# Interface edits to a minibinder against a DUF6922 protein

The starting design was a helical minibinder of 76 residues, set against a DUF6922 domain-containing protein from Candidatus Wildermuthbacteria.

Target sequence: MENLHTSNVPGWFQKFYWWGDSSRIDAERDKKIIIVQLINHGAWGHWEWLLQTYKKENLKKIIQEIPASEFRAGALKLISLLLGIKQMKYASRSDYIKAKRNSQKAAGSA

Starting design: NEDSEEFKKEFKKLLKRLRKEGKKKIKKASEEARKRYEKIMDFFEEQAGKAKTKKERKELLERAEAIAKLAILLAN

Predicted starting complex, target first:
Amino acid sequence: MENLHTSNVPGWFQKFYWWGDSSRIDAERDKKIIIVQLINHGAWGHWEWLLQTYKKENLKKIIQEIPASEFRAGALKLISLLLGIKQMKYASRSDYIKAKRNSQKAAGSA
Amino acid sequence: NEDSEEFKKEFKKLLKRLRKEGKKKIKKASEEARKRYEKIMDFFEEQAGKAKTKKERKELLERAEAIAKLAILLAN
């Protein structure tokens, strides 16, 4: 029996996911990849799909956790205005990794 | 030049209409949403000079209208 994974992400996502097979992408597991690609490169219909899929408040929360450096500056500014995002949690991937290491250290110490 | 000035006029007219639509369609009680909408219009106004090719200009016009509709939907 072959391992078939039926994606809950539309087939048109393949053009945003050139390094892999989008039929293997899961909307919840891979949400950060999907969100970054569609915000950076998608049309307004793809942004509408994000809102339908993740809902406004959840989408806002997820975006705030993604390092700001993952987004094109203009795209980030615009989606932030649409969703009422006032501040991103991390400026860069390095800041994100450092913060997660410190959080794990604190939890482990306790 | 002449093509650039024609685009700037066309885009300015579009944004004027979109600002009117936001004022009319976004609830008065939602002052924060109205402020965000005006900031979105300001964002697009800043992009006019950056759209150099015919393709970029067409995309900017279409995106401004689409995002304005989405912003009104999210505000209400």

The binder's second helix lay against target G74, K77, L78, L81 and L82, and its third against target W44, W47, L51, L78 and L82. Binder E32 formed a salt bridge with target K86. All structures and outcomes described here were computed, not measured.

## R36P/F43S/R63E

Binder R36 lay near the like-charged target K56, F43 rested on target G74, K77 and L78, and R63 on target W47. The variant's predicted affinity sank far below the running best, the starting design. No reliable pose emerged. Proline may have disrupted the helix, and serine offered little to bury.

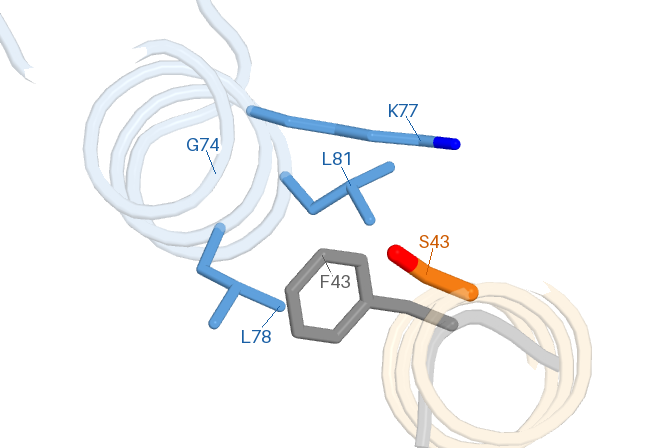
F43S beside target G74, K77, L78 and L81, with the old side chain gray, the new one orange and target residues blue. Here and below, any dashes link polar atoms that lie close in one sampled model; only those that persist from model to model count as bonds in the text.

## R36W/F43Q/F44L

This step again replaced binder R36 and F43, together with F44, which touched target L78. With these edits, the binder was expected to bind much worse. It could not be placed with confidence, perhaps because both aromatic rings against target L78 were gone.

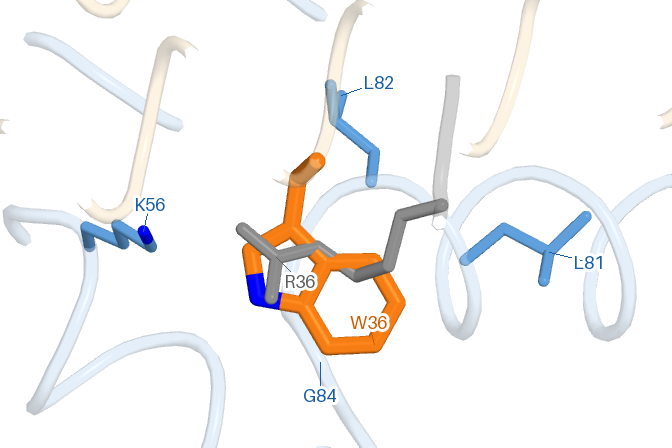
R36W with target K56, L81, L82 and G84.

## I40V/F43M/E46D

Binder I40 sat against target L78, L81 and L82, while E46 grazed target K77, which F43 also touched. The prediction was that binding deteriorated sharply. The pose was uncertain, so even these conservative edits may have removed too much close packing.

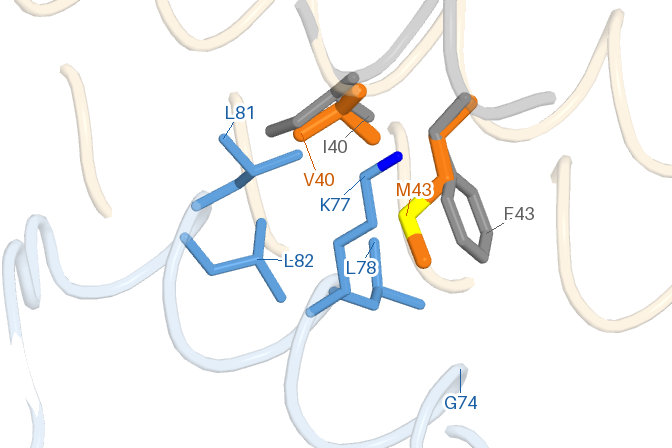
F43M and I40V with target G74, K77, L78, L81 and L82.

## R36M/K39M/L70I

Binder K39 leaned on target L81, L70 on target L51, and R36 lay near target K56. The edits were predicted to leave the binder far less able to bind. M36 brushed target L81, M39 kept that contact, and I70 met target W44 and L82 instead. Loss of the salt bridge from binder E32 to target K86 may have contributed.

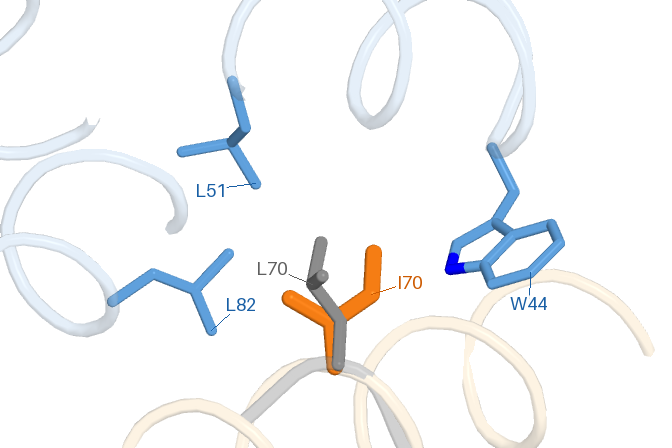
L70I with target W44, L51 and L82.

## R36L/R63D/A66V

Both binder arginines, near target K56 and W47, were replaced along with A66, which touched target W44. Modelled affinity fell far below the running best. No dependable pose resulted. A short, charged aspartate was plausibly a poor partner for the tryptophan ring.

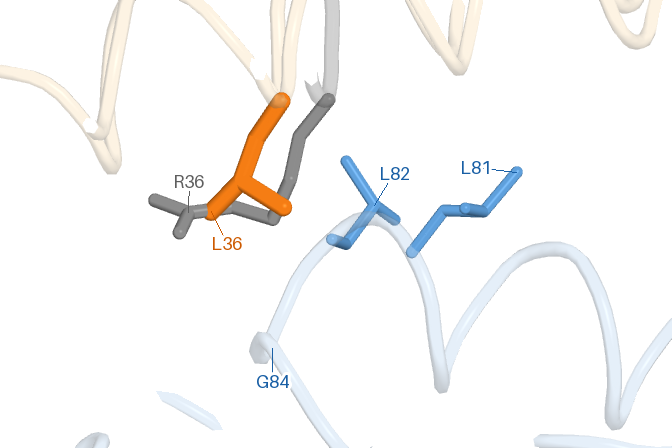
R36L with target L81, L82 and G84.

## I40E/E46A/R63Y

The edits fell on binder I40 among the target leucines, E46 at the edge of target K77, and R63 on target W47. The variant was expected to bind much worse. Its placement was unresolved, possibly reflecting the cost of burying glutamate among leucines.

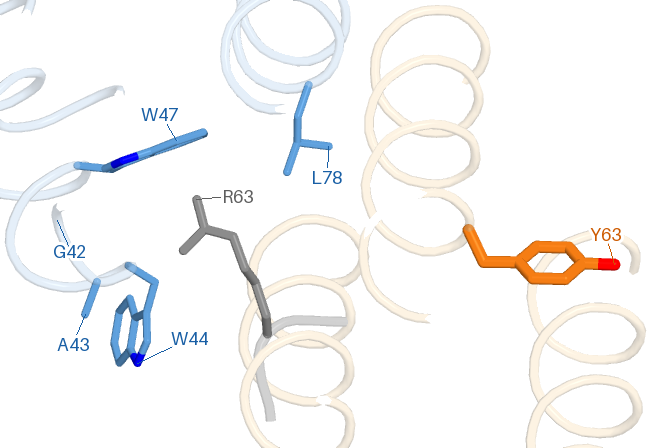
R63Y, laid onto the earlier design's pose, with target G42, A43, W44, W47 and L78.

## R63F/A66V/L74Y

On the third helix, binder R63 touched target W47, A66 target W44, and L74 target L51 and L82. Predicted binding held steady, and the edits were not kept. F63 spread across target W44, W47 and L78, while V66 stayed on W44. Y74 touched target L51 and K56, with a backbone hydrogen bond to the latter, and binder R36 reached target L81 and G84. These gains may have been offset by target L82 losing both binder residues 67 and 74.

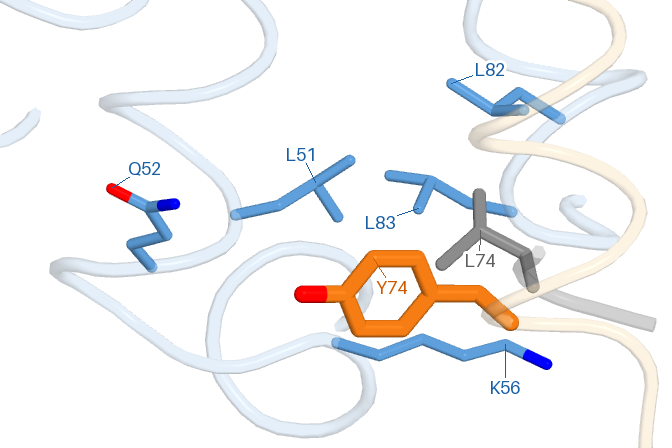
L74Y with target L51, Q52, K56, L82 and L83.

## R36E/I40R/A71I

Binder R36 lay near target K56, I40 sat among the target leucines, and A71 only skimmed target L82. The variant was computed to be far less able to bind. Its pose differed: E36 formed a salt bridge with target R72, and R40 lay on target W44 and W47, hydrogen-bonded to the target backbone but also near R72. I71 made no lasting contact. The charge at position 40 may have been incompatible with the original seat.

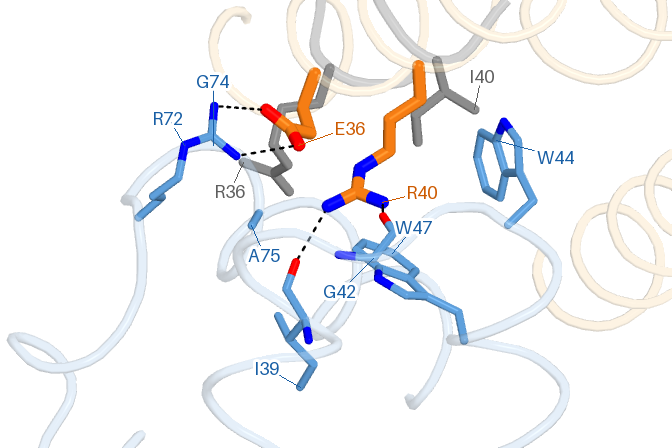
I40R and R36E, with the old binder laid onto the new pose, beside target I39, G42, W44, W47, R72, G74 and A75.

## E32N/I40W/L74K

Binder E32 supplied the salt bridge to target K86, while I40 and L74 both touched target L82. Predicted affinity dropped well beneath the running best. No convincing pose was found. Tryptophan may have crowded the leucines, and lysine may have been repelled by target K56.

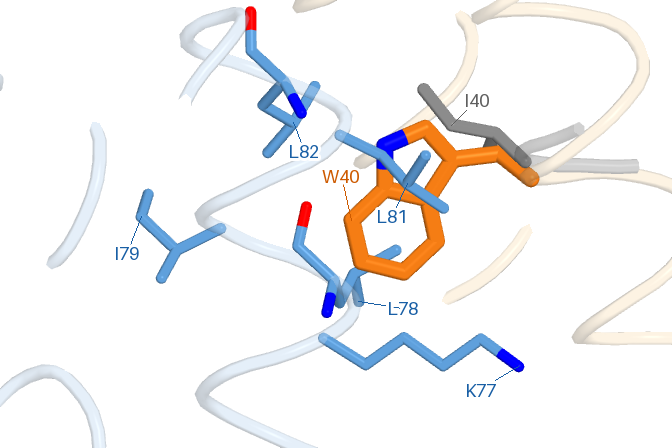
I40W, laid onto the earlier design's pose, with target K77, L78, I79, L81 and L82.

## F43M/A66Y/L70E

Binder F43 covered target G74, K77 and L78, A66 met target W44, and L70 met target L51. With these edits, much worse binding was expected. The complex had no trustworthy arrangement, perhaps because a ring was lost on one helix while bulk and charge were added to the other.

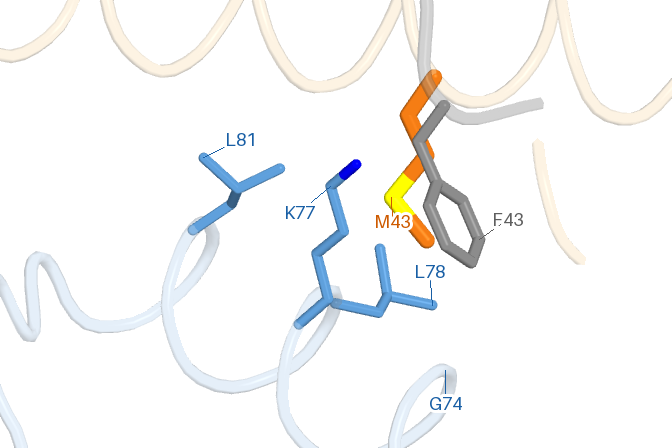
F43M with target G74, K77, L78 and L81.

## R36F/A66Q/I67Q

Besides binder R36 near target K56 and A66 on target W44, this step changed I67, which spanned target W47, L78 and L82. In the model, binding deteriorated greatly. The pose remained doubtful. Polar glutamine was probably ill suited to so hydrophobic a pocket.

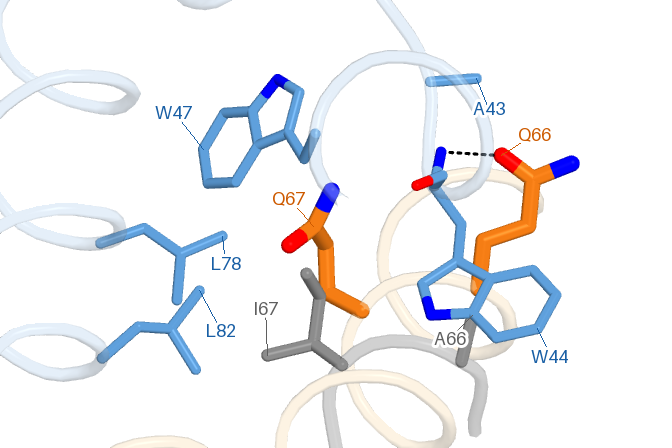
I67Q and A66Q with target A43, W44, W47, L78 and L82.

## E32D/K39Q/K52R

Binder E32 paired with target K86, K39 lay on target L81, and K52, in a loop, had no stable contact. The edits were predicted to leave the binder better able to bind, and the variant became the running best. D32 only grazed target K86, Q39 stayed on target L81, and R52 remained uninvolved. Binder R36 now packed against target L81 and G84, and L74 gained a backbone hydrogen bond to target K56. Similar gains had accompanied R63F/A66V/L74Y without benefit, so contacts alone did not explain the result.

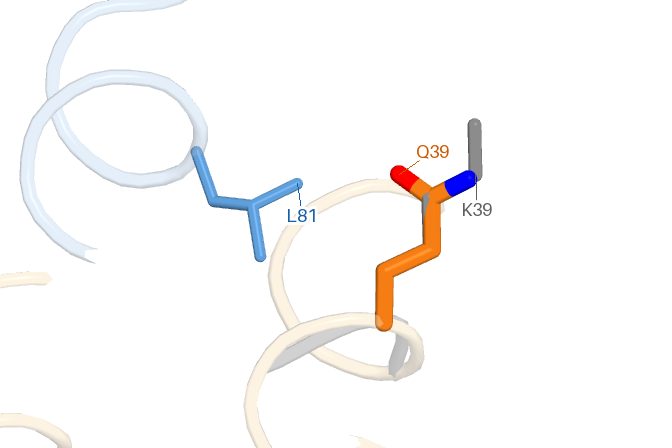
K39Q with target L81.

## F44W/R63T/A66F

In the new running best, binder F44 pressed on target L78, R63 just reached it, and A66 touched target W44. The variant's computed affinity sank far below that design. W44 and F66 of the binder kept their predecessors' partners, but T63 had none, and binder F43 lost target G74. The larger rings may have nudged the helices out of place.

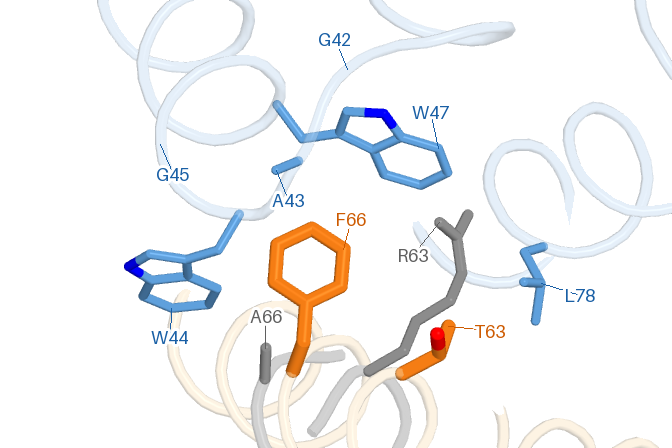
A66F and R63T with target G42, A43, W44, G45, W47 and L78.

## I40V/A71I/L74N

Binder I40 touched target L81 and L82, A71 skimmed L82, and L74 lay against target L51, K56 and L82. The variant was expected to bind far worse. I71 packed on target L82, but V40 lost it, and N74 retained only the backbone hydrogen bond to target K56. That bond apparently could not make up for the lost packing.

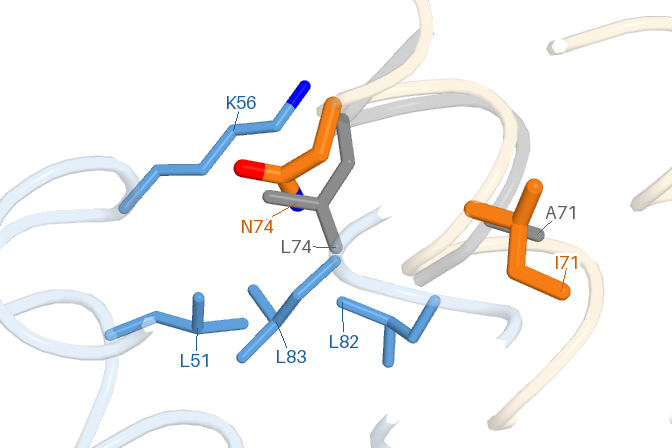
L74N and A71I with target L51, K56, L82 and L83.

## R36L/A66Y/L74Y

Binder R36 touched target L81 and G84 and hydrogen-bonded to the L81 backbone. A66 met target W44, and L74 met target L51, K56 and L82. Predicted binding deteriorated steeply. L36 kept only target G84, Y66 stayed on target W44, and Y74 lost its packing on target K56 and L82. Binder F43 again left target G74. Since L74Y had been tolerated in another combination, the lost arginine or the bulk at 66 seemed likelier causes.

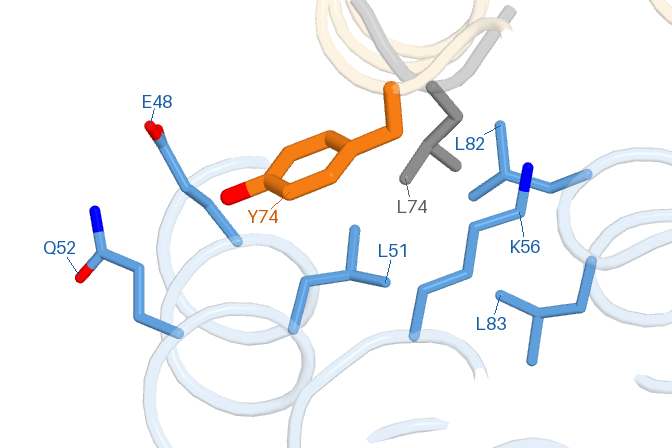
L74Y with target E48, L51, Q52, K56, L82 and L83.

## R63M/A66G/L70V

Binder R63 grazed target L78, A66 touched target W44, and L70 now lay on target E48. This variant was predicted to be better able to bind and became the running best. M63 spread over target A43, W44, W47 and L78, G66 scarcely met W44, and V70 reached target W44, L51 and L82. Binder E59 gained target A43 and I67 gained target W44, although I40 lost target L82 and L74 lost target L51. Smaller side chains may have let the helix settle closer, but no edit was isolated.

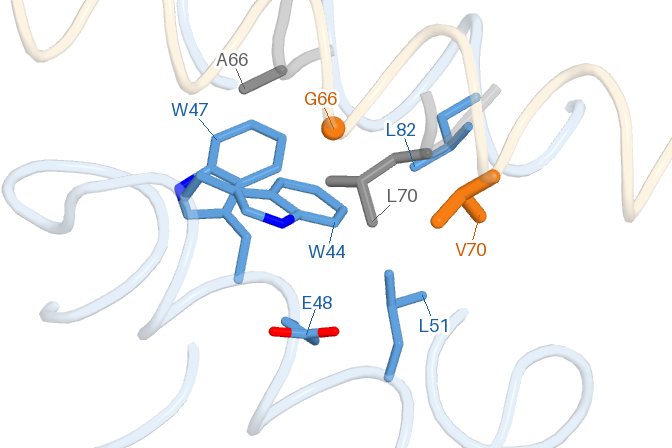
L70V and A66G with target W44, W47, E48, L51 and L82.

## The final design

The best design combined E32D/K39Q/K52R with R63M/A66G/L70V. It was predicted to bind far better than the start, through a confidently modelled interface.

Final design: NEDSEEFKKEFKKLLKRLRKEGKKKIKKASEDARKRYEQIMDFFEEQAGKARTKKERKELLEMAEGIAKVAILLAN

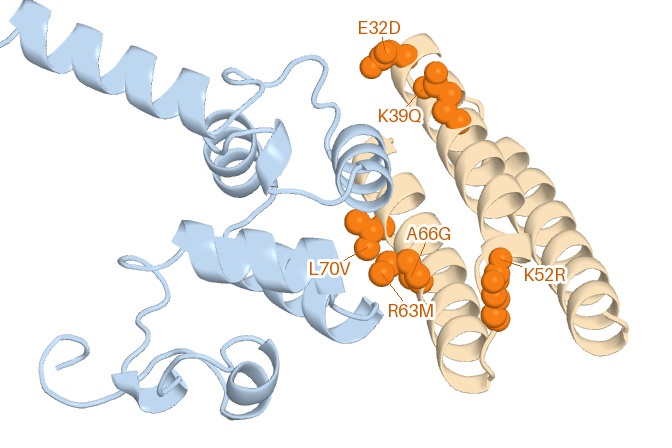
The final complex, with the target pale blue, the binder pale orange and side chains that differ from the start as orange spheres.

## What the target wants from a binder

The predictions favored hydrophobic cover over target W44, W47, L51, L78, L81 and L82, although grouped edits left each position's role an inference. On the binder's second helix, they favored isoleucine at 40 and phenylalanines at 43 and 44. On the third, they favored a flexible nonpolar residue at 63, a small one at 66, and aliphatic residues at 67, 70 and 74.

At the rim, the preferred design had an acid at 32, salt-bridged to target K86, and neutral glutamine at 39. It also kept R36, which hydrogen-bonded to the backbone of target L81. Every variant replacing R36, I40, F43 or F44 fared far worse in the predictions. So did those with large residues at 66, acids at 63 or 70, glutamine at 67, or lysine or asparagine at 74.